The target is the Veg protein from Bacillota.

Target sequence: MGEREELIRIRSALEKSVGQKVRLTAKKGRKKAVVRHGVIEETFPSIFTVKLDNTIEQLPSSSRRVSYSYTDILTKVIEIAKC

Starting nanobody, numbered sequentially along the chain: QVKLEESGGGLVQAGGSLRLSCAASGRTFSRYNMGWFRQTPGKERELVAAIIAIDGATHYADSVKGRFTISRDNAKSTVYLQMNSLKPEDTAVYYCAAMPGGGGDAYWGPGTQVTVSS

Structure prediction before any mutation:
Amino acid sequence: MGEREELIRIRSALEKSVGQKVRLTAKKGRKKAVVRHGVIEETFPSIFTVKLDNTIEQLPSSSRRVSYSYTDILTKVIEIAKC
Amino acid sequence: QVKLEESGGGLVQAGGSLRLSCAASGRTFSRYNMGWFRQTPGKERELVAAIIAIDGATHYADSVKGRFTISRDNAKSTVYLQMNSLKPEDTAVYYCAAMPGGGGDAYWGPGTQVTVSS
């Protein structure tokens, strides 16, 4: 009942959330949080991708893409919430 | 940081084949998750194929499964897209993307036009 089972649970939850709008929060220091918004684009065995929302001043055709591993969620490098 | 440059695009008749190449310069190519995206005017870029650095896993959009194959050669810092059985709806600008992971923004090449005539 360890980290492998938790990673399987995280991956399964993200697989069910493709297309979901999410908020991604990374803590940087004690008082800083980097918050991003986007849509879960696709899942892979070890990682998932997110299409990030543009800021209000960027063109709608922004191609910002990021990827995270499921380990990044497990270790709380990134926190993810439906929004 | 990495710089990407696509090649191999062009005009081809339906049913034909093309092989796209994406040459990377810069550091750490072998650590990037690589992808091919495509875009038609007025639409957002869509993922066509990806190959994951850590395990070599591949993914394809449903519209290209069985027709397209992504591969990478880390010694040459190059990723490829073999496109077979091309259809007019495959017409687009194709972009190579390098995704560093950990939430880093993807790097993009300038794109190469693929045009499939009937």

All the structures and outcomes here come from computational predictions of the binding interface, and none has been measured.

The first variant is I54F in the nanobody's CDR2, where the isoleucine only grazes target S46. Predicted affinity falls sharply against the starting design, which remains the baseline. The variant cannot be placed reliably on the target. An aromatic ring may be awkward at this edge, but so faint a contact does not explain so large a loss.

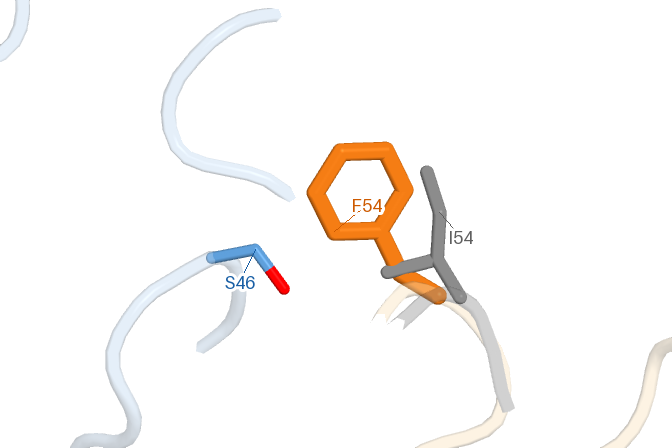
I54F laid onto the earlier design's pose near target S46, with the old side chain in gray, the new one in orange and target residues in blue. Here and below, any dashes link polar atoms that lie close in one sampled model; only those that persist from model to model count as bonds in the text.

G101F replaces a CDR3 glycine that brushes target S67. This is computed to be strongly unfavorable. No dependable binding pose emerges, perhaps because the loop needs glycine's flexibility here or has no room for a ring.

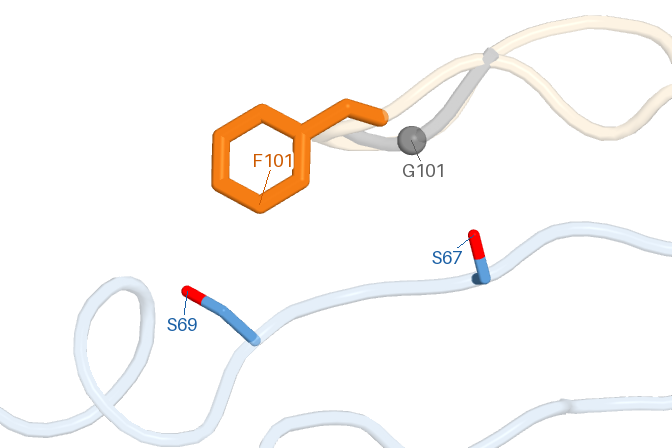
G101F laid onto the earlier design's pose, with target S67 and S69.

In the same loop, G103E changes a glycine whose backbone hydrogen bonds to target R36 and to the backbone of target S67. Predicted affinity drops steeply, and the model finds no convincing complex. Glutamate might seem a natural partner for the arginine, but the existing bonds use the main chain, and a side chain probably disturbs its fit.

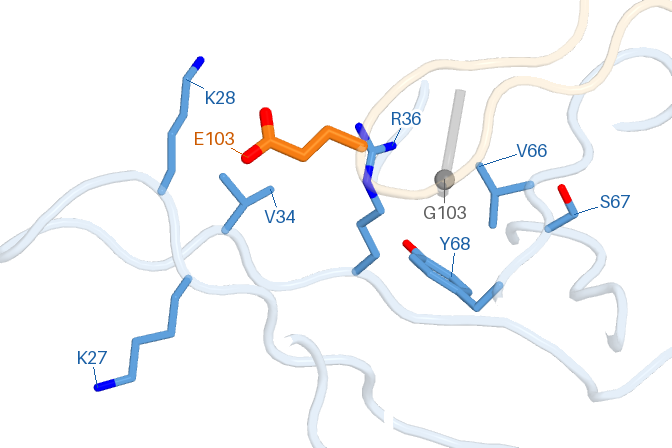
G103E with surrounding target residues, including R36, V66, S67 and Y68.

D55L swaps a CDR2 aspartate, in light contact with target P45 and S46, for leucine. The replacement is computed to be very unfavorable and leaves the pose uncertain. The aspartate may help shape its loop or suit a solvent-exposed spot, though its contacts give no clear answer.

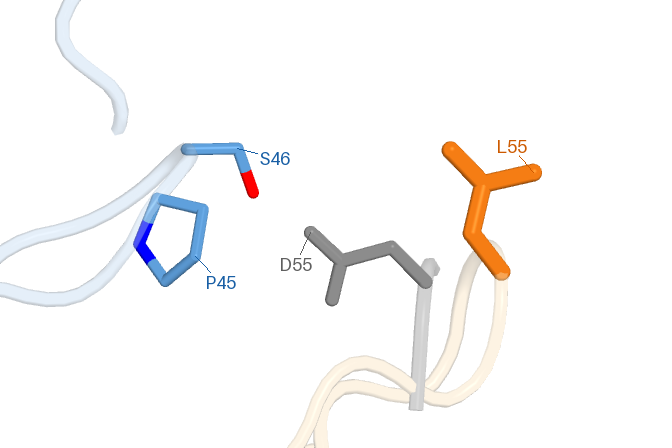
D55L beside target P45 and S46.

Back in CDR3, A106F enlarges an alanine that rests against target R65 and forms a backbone hydrogen bond with it. Predicted affinity rises, and A106F joins the baseline. The phenylalanine lies along target R65, V66 and S67, although the backbone bond is not seen in this model. Its broad ring probably covers a stretch of the target strand that a methyl group cannot reach.

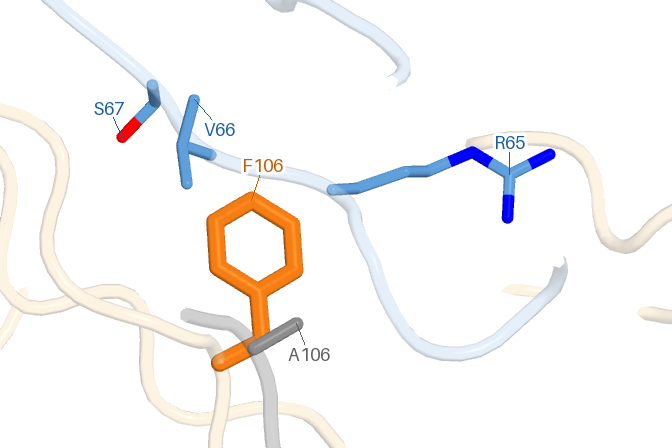
A106F with target R65, V66 and S67.

On this new baseline, G103Q puts glutamine in place of the glycine bonded to target R36 and S67. The result is a large fall in predicted affinity, with no trustworthy pose. Glutamine is an uncharged counterpart of glutamate, so charge alone is unlikely to explain the earlier loss at this position.

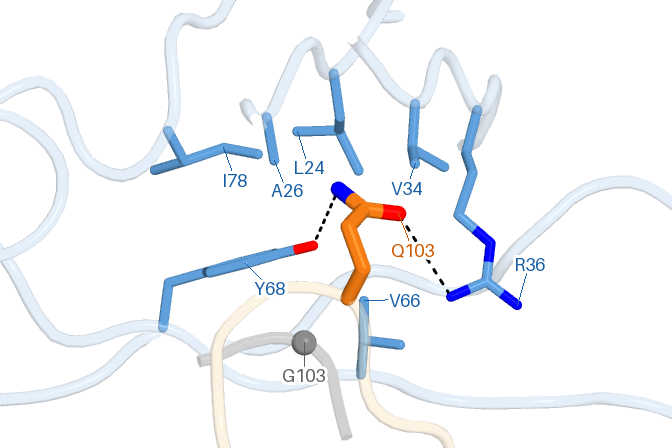
G103Q among target residues including R36, V66 and Y68.

F106M exchanges the ring lying on target R65, V66 and S67 for methionine. It is computed to be far less favorable than the baseline. The binding geometry becomes uncertain, suggesting that a flexible hydrophobic chain is no substitute for a flat, rigid ring.

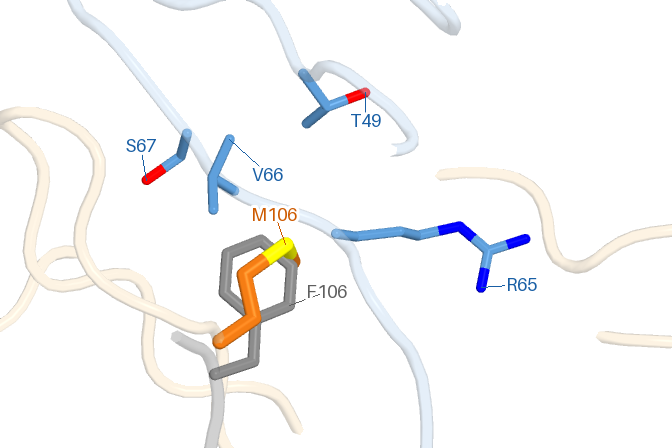
F106M with target T49, R65, V66 and S67.

F106I puts isoleucine against the same target segment, R65 to S67. Predicted affinity falls a long way, and again no pose can be trusted. Isoleucine branches right next to the backbone, which may fit this surface poorly.

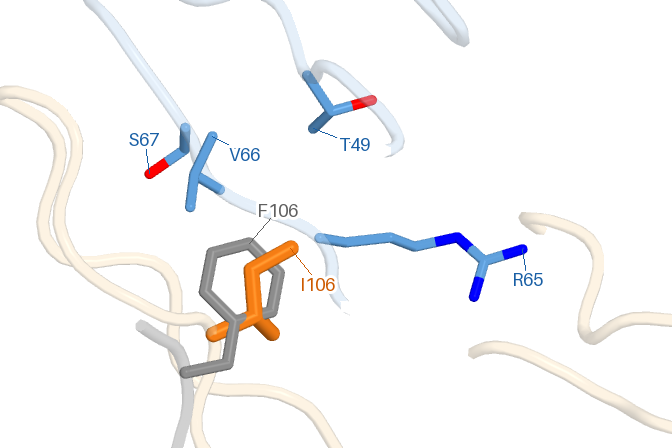
F106I near target T49 and the R65 to S67 segment.

In CDR2, I52M replaces an isoleucine that sits against target I47. Predicted affinity is essentially unchanged, so the baseline keeps isoleucine. The methionine reaches both F44 and I47 of the target. Elsewhere, binder N33, L47 and F106 pick up contacts with target I47, E42 and T49, respectively, while binder D105 loses a salt bridge to target R36. These changes may offset each other, and either long hydrophobic side chain appears to serve.

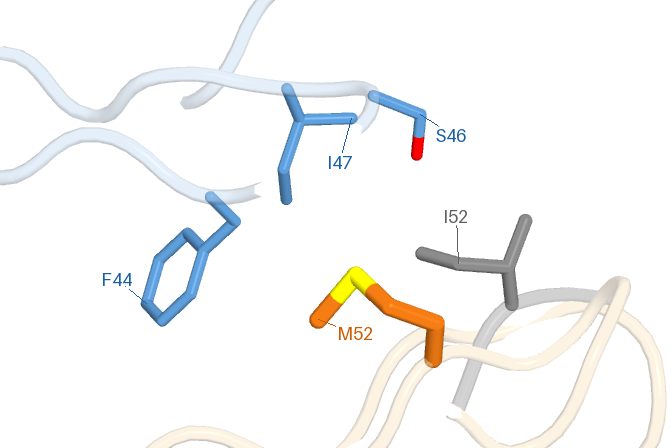
I52M with target F44, S46 and I47.

G103A adds just a methyl group to the glycine that bonds with target R36 and S67. This is computed to be unfavorable. The alanine keeps the R36 bond but loses the backbone pairing with S67, and a new bond from binder G102 to target Y68 does not compensate. Even this small side chain seems to push the loop out of alignment with the target strand.

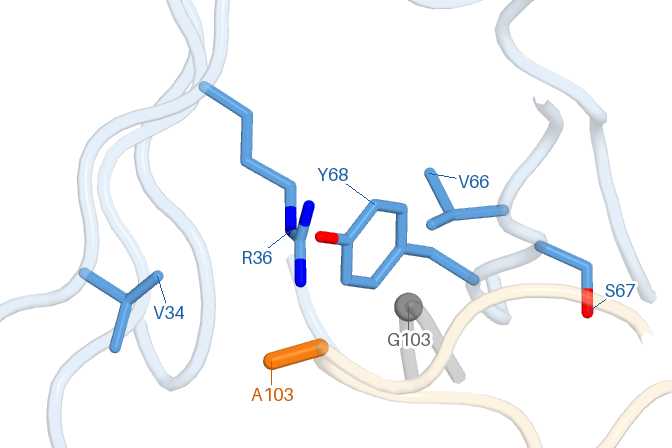
G103A with target V34, R36, V66, S67 and Y68.

G103S tries a small polar residue at that same link to target R36 and S67. Predicted affinity falls. Like alanine, serine holds on to R36 and lets go of S67, which suggests that having a side chain at all is the difficulty.

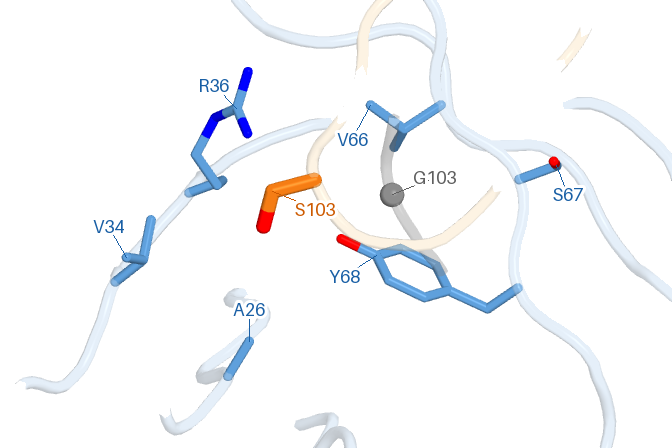
G103S with nearby target residues, including R36, S67 and Y68.

F106V shrinks the phenylalanine covering target R65, V66 and S67 to valine. The computed effect is strongly unfavorable, and no reliable complex is found. Since the even smaller alanine does support a pose, shape probably matters here as well as size.

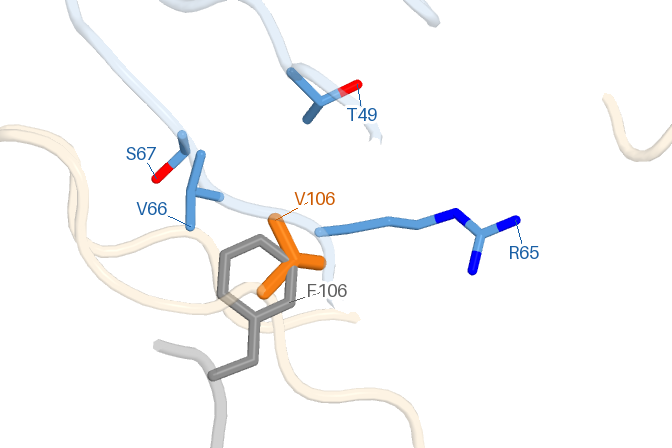
F106V with target T49, R65, V66 and S67.

A50I alters a CDR2 alanine that touches target F44 in the starting design but has no consistent contact in the current baseline. Predicted affinity rises, and the baseline now carries A50I along with A106F. The isoleucine nestles against target F44 and I47. It likely fills a gap over this hydrophobic patch, keeping more nonpolar surface away from water.

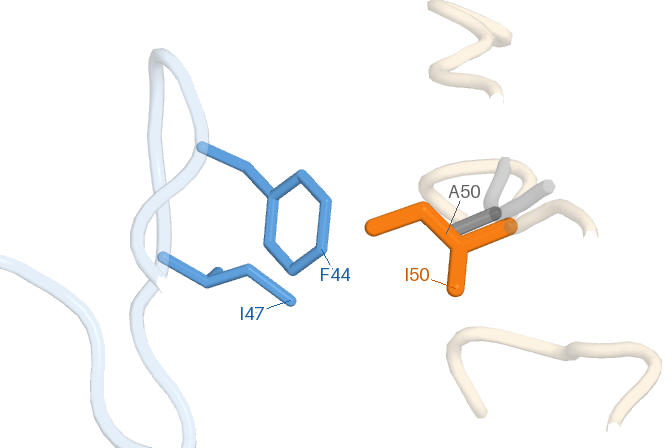
A50I with target F44 and I47.

G102A changes a CDR3 glycine whose backbone pairs with that of target S67. The replacement is computed to be about neutral and is not carried forward. Alanine preserves the hydrogen bond, so this position seems to have room for a methyl group, without gaining anything from it.

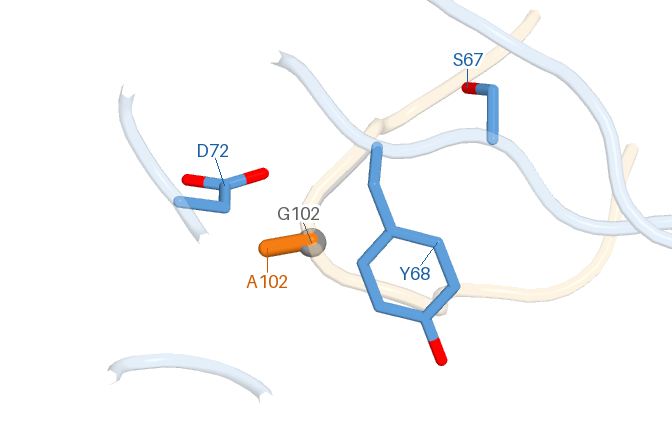
G102A with target S67, Y68 and D72.

G103S returns on the baseline containing I50, where the glycine still bonds to target R36 and S67. This time predicted affinity falls heavily. Serine again keeps only the R36 bond, and binder W108 also loses its hydrogen bond to the backbone of target S63. The disturbance appears to spread along the paired segment.

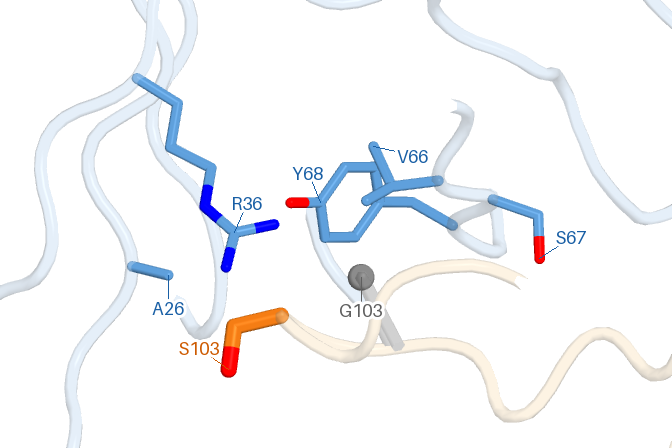
G103S with target A26, R36, V66, S67 and Y68.

I52V removes one carbon from the binder isoleucine resting on target I47. The change is computed to be unfavorable. Valine no longer contacts I47 and only skims target S46, so it is probably too short to reach the hydrophobic patch.

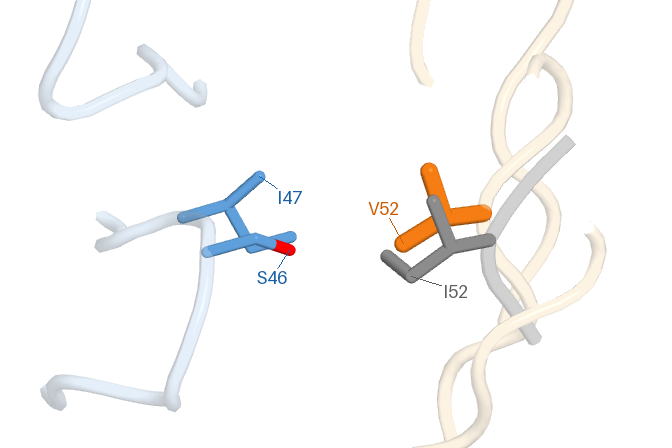
I52V beside target S46 and I47.

F106I is also tried on this baseline, where the phenylalanine covers target R65, V66 and S67 and has a backbone hydrogen bond to R65. Predicted affinity is much lower. A pose is available this time, with isoleucine keeping the bond and the R65 and V66 contacts but missing S67. Binder G101 and G102 gain backbone hydrogen bonds to target S67 and D72, respectively. However, binder E44 loses its packing against target K51, binder R45 its bond to target R65, and binder D105 its salt bridge to target R36. The ring may therefore help seat the whole nanobody.

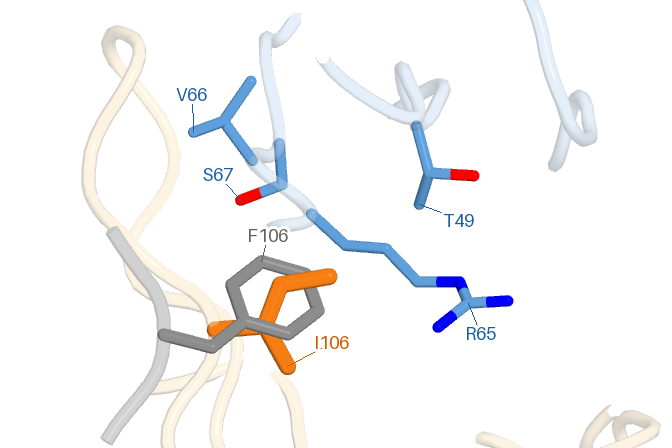
F106I in the I50 background, with target T49, R65, V66 and S67.

I52S puts a small polar side chain where isoleucine meets target I47. Predicted affinity falls sharply. Serine makes no lasting contact, binder I50 comes away from target I47, binder H59 leaves target P45, and the salt bridge from binder D105 to target R36 disappears. A new bond from binder G101 to target S67 does not make up for this. Taken with methionine and valine, the result suggests that position 52 needs both reach and hydrophobicity.

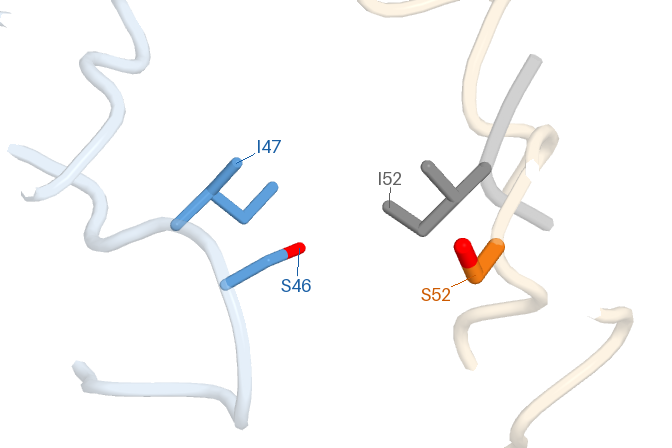
I52S beside target S46 and I47.

D105E lengthens a CDR3 aspartate that forms salt bridges with target R36 and R64. It is computed to be strongly favorable and enters the baseline. Glutamate keeps the R64 bridge, gives up the one to R36, and lies against target L52 and V66. The extra methylene probably lets it bury some nonpolar surface while its charge still meets the arginine.

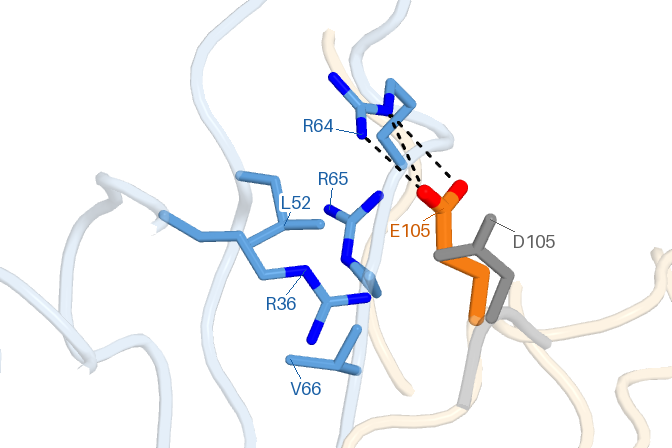
D105E with target R36, L52, R64, R65 and V66.

The best design overall combines A50I, D105E and A106F. Its predicted affinity is far higher than that of the starting nanobody, and its interface is modelled with confidence.

Final sequence: QVKLEESGGGLVQAGGSLRLSCAASGRTFSRYNMGWFRQTPGKERELVAIIIAIDGATHYADSVKGRFTISRDNAKSTVYLQMNSLKPEDTAVYYCAAMPGGGGEFYWGPGTQVTVSS

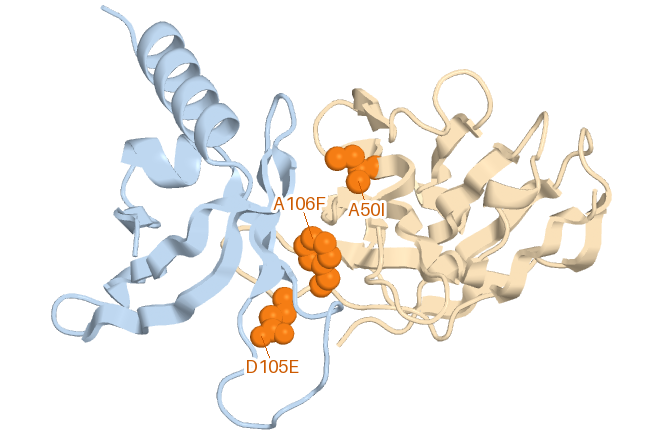
The whole final complex, with the target in pale blue, the binder in pale orange and the side chains that differ from the start as orange spheres.

The predictions favor a binder whose CDR3 runs closely along the target strand from R65 to S67, held by backbone hydrogen bonds from binder positions 102, 103 and 106. Position 103 prefers glycine over everything tried, while 102 accepts glycine or alanine. Position 106 does best with the flat ring of phenylalanine. At 105, glutamate is favored over aspartate, pairing with target R64 while also touching target L52 and V66.

The other main site is the target's hydrophobic patch at F44 and I47. Here the predictions favor isoleucine at binder position 50 and isoleucine or methionine at 52. Around these sites, binder L47 and H59 contact target F44, binder E44 pairs with target K51, and binder R45 and W108 engage target S63 and R65, although none of these supporting positions is varied.

The predictions disfavor side chains at binder position 103, methionine or branched aliphatic residues at 106, and short or polar residues at 52. They also weigh against I54F, D55L and G101F, so a position that hardly contacts the target is not necessarily free to take a large hydrophobic group.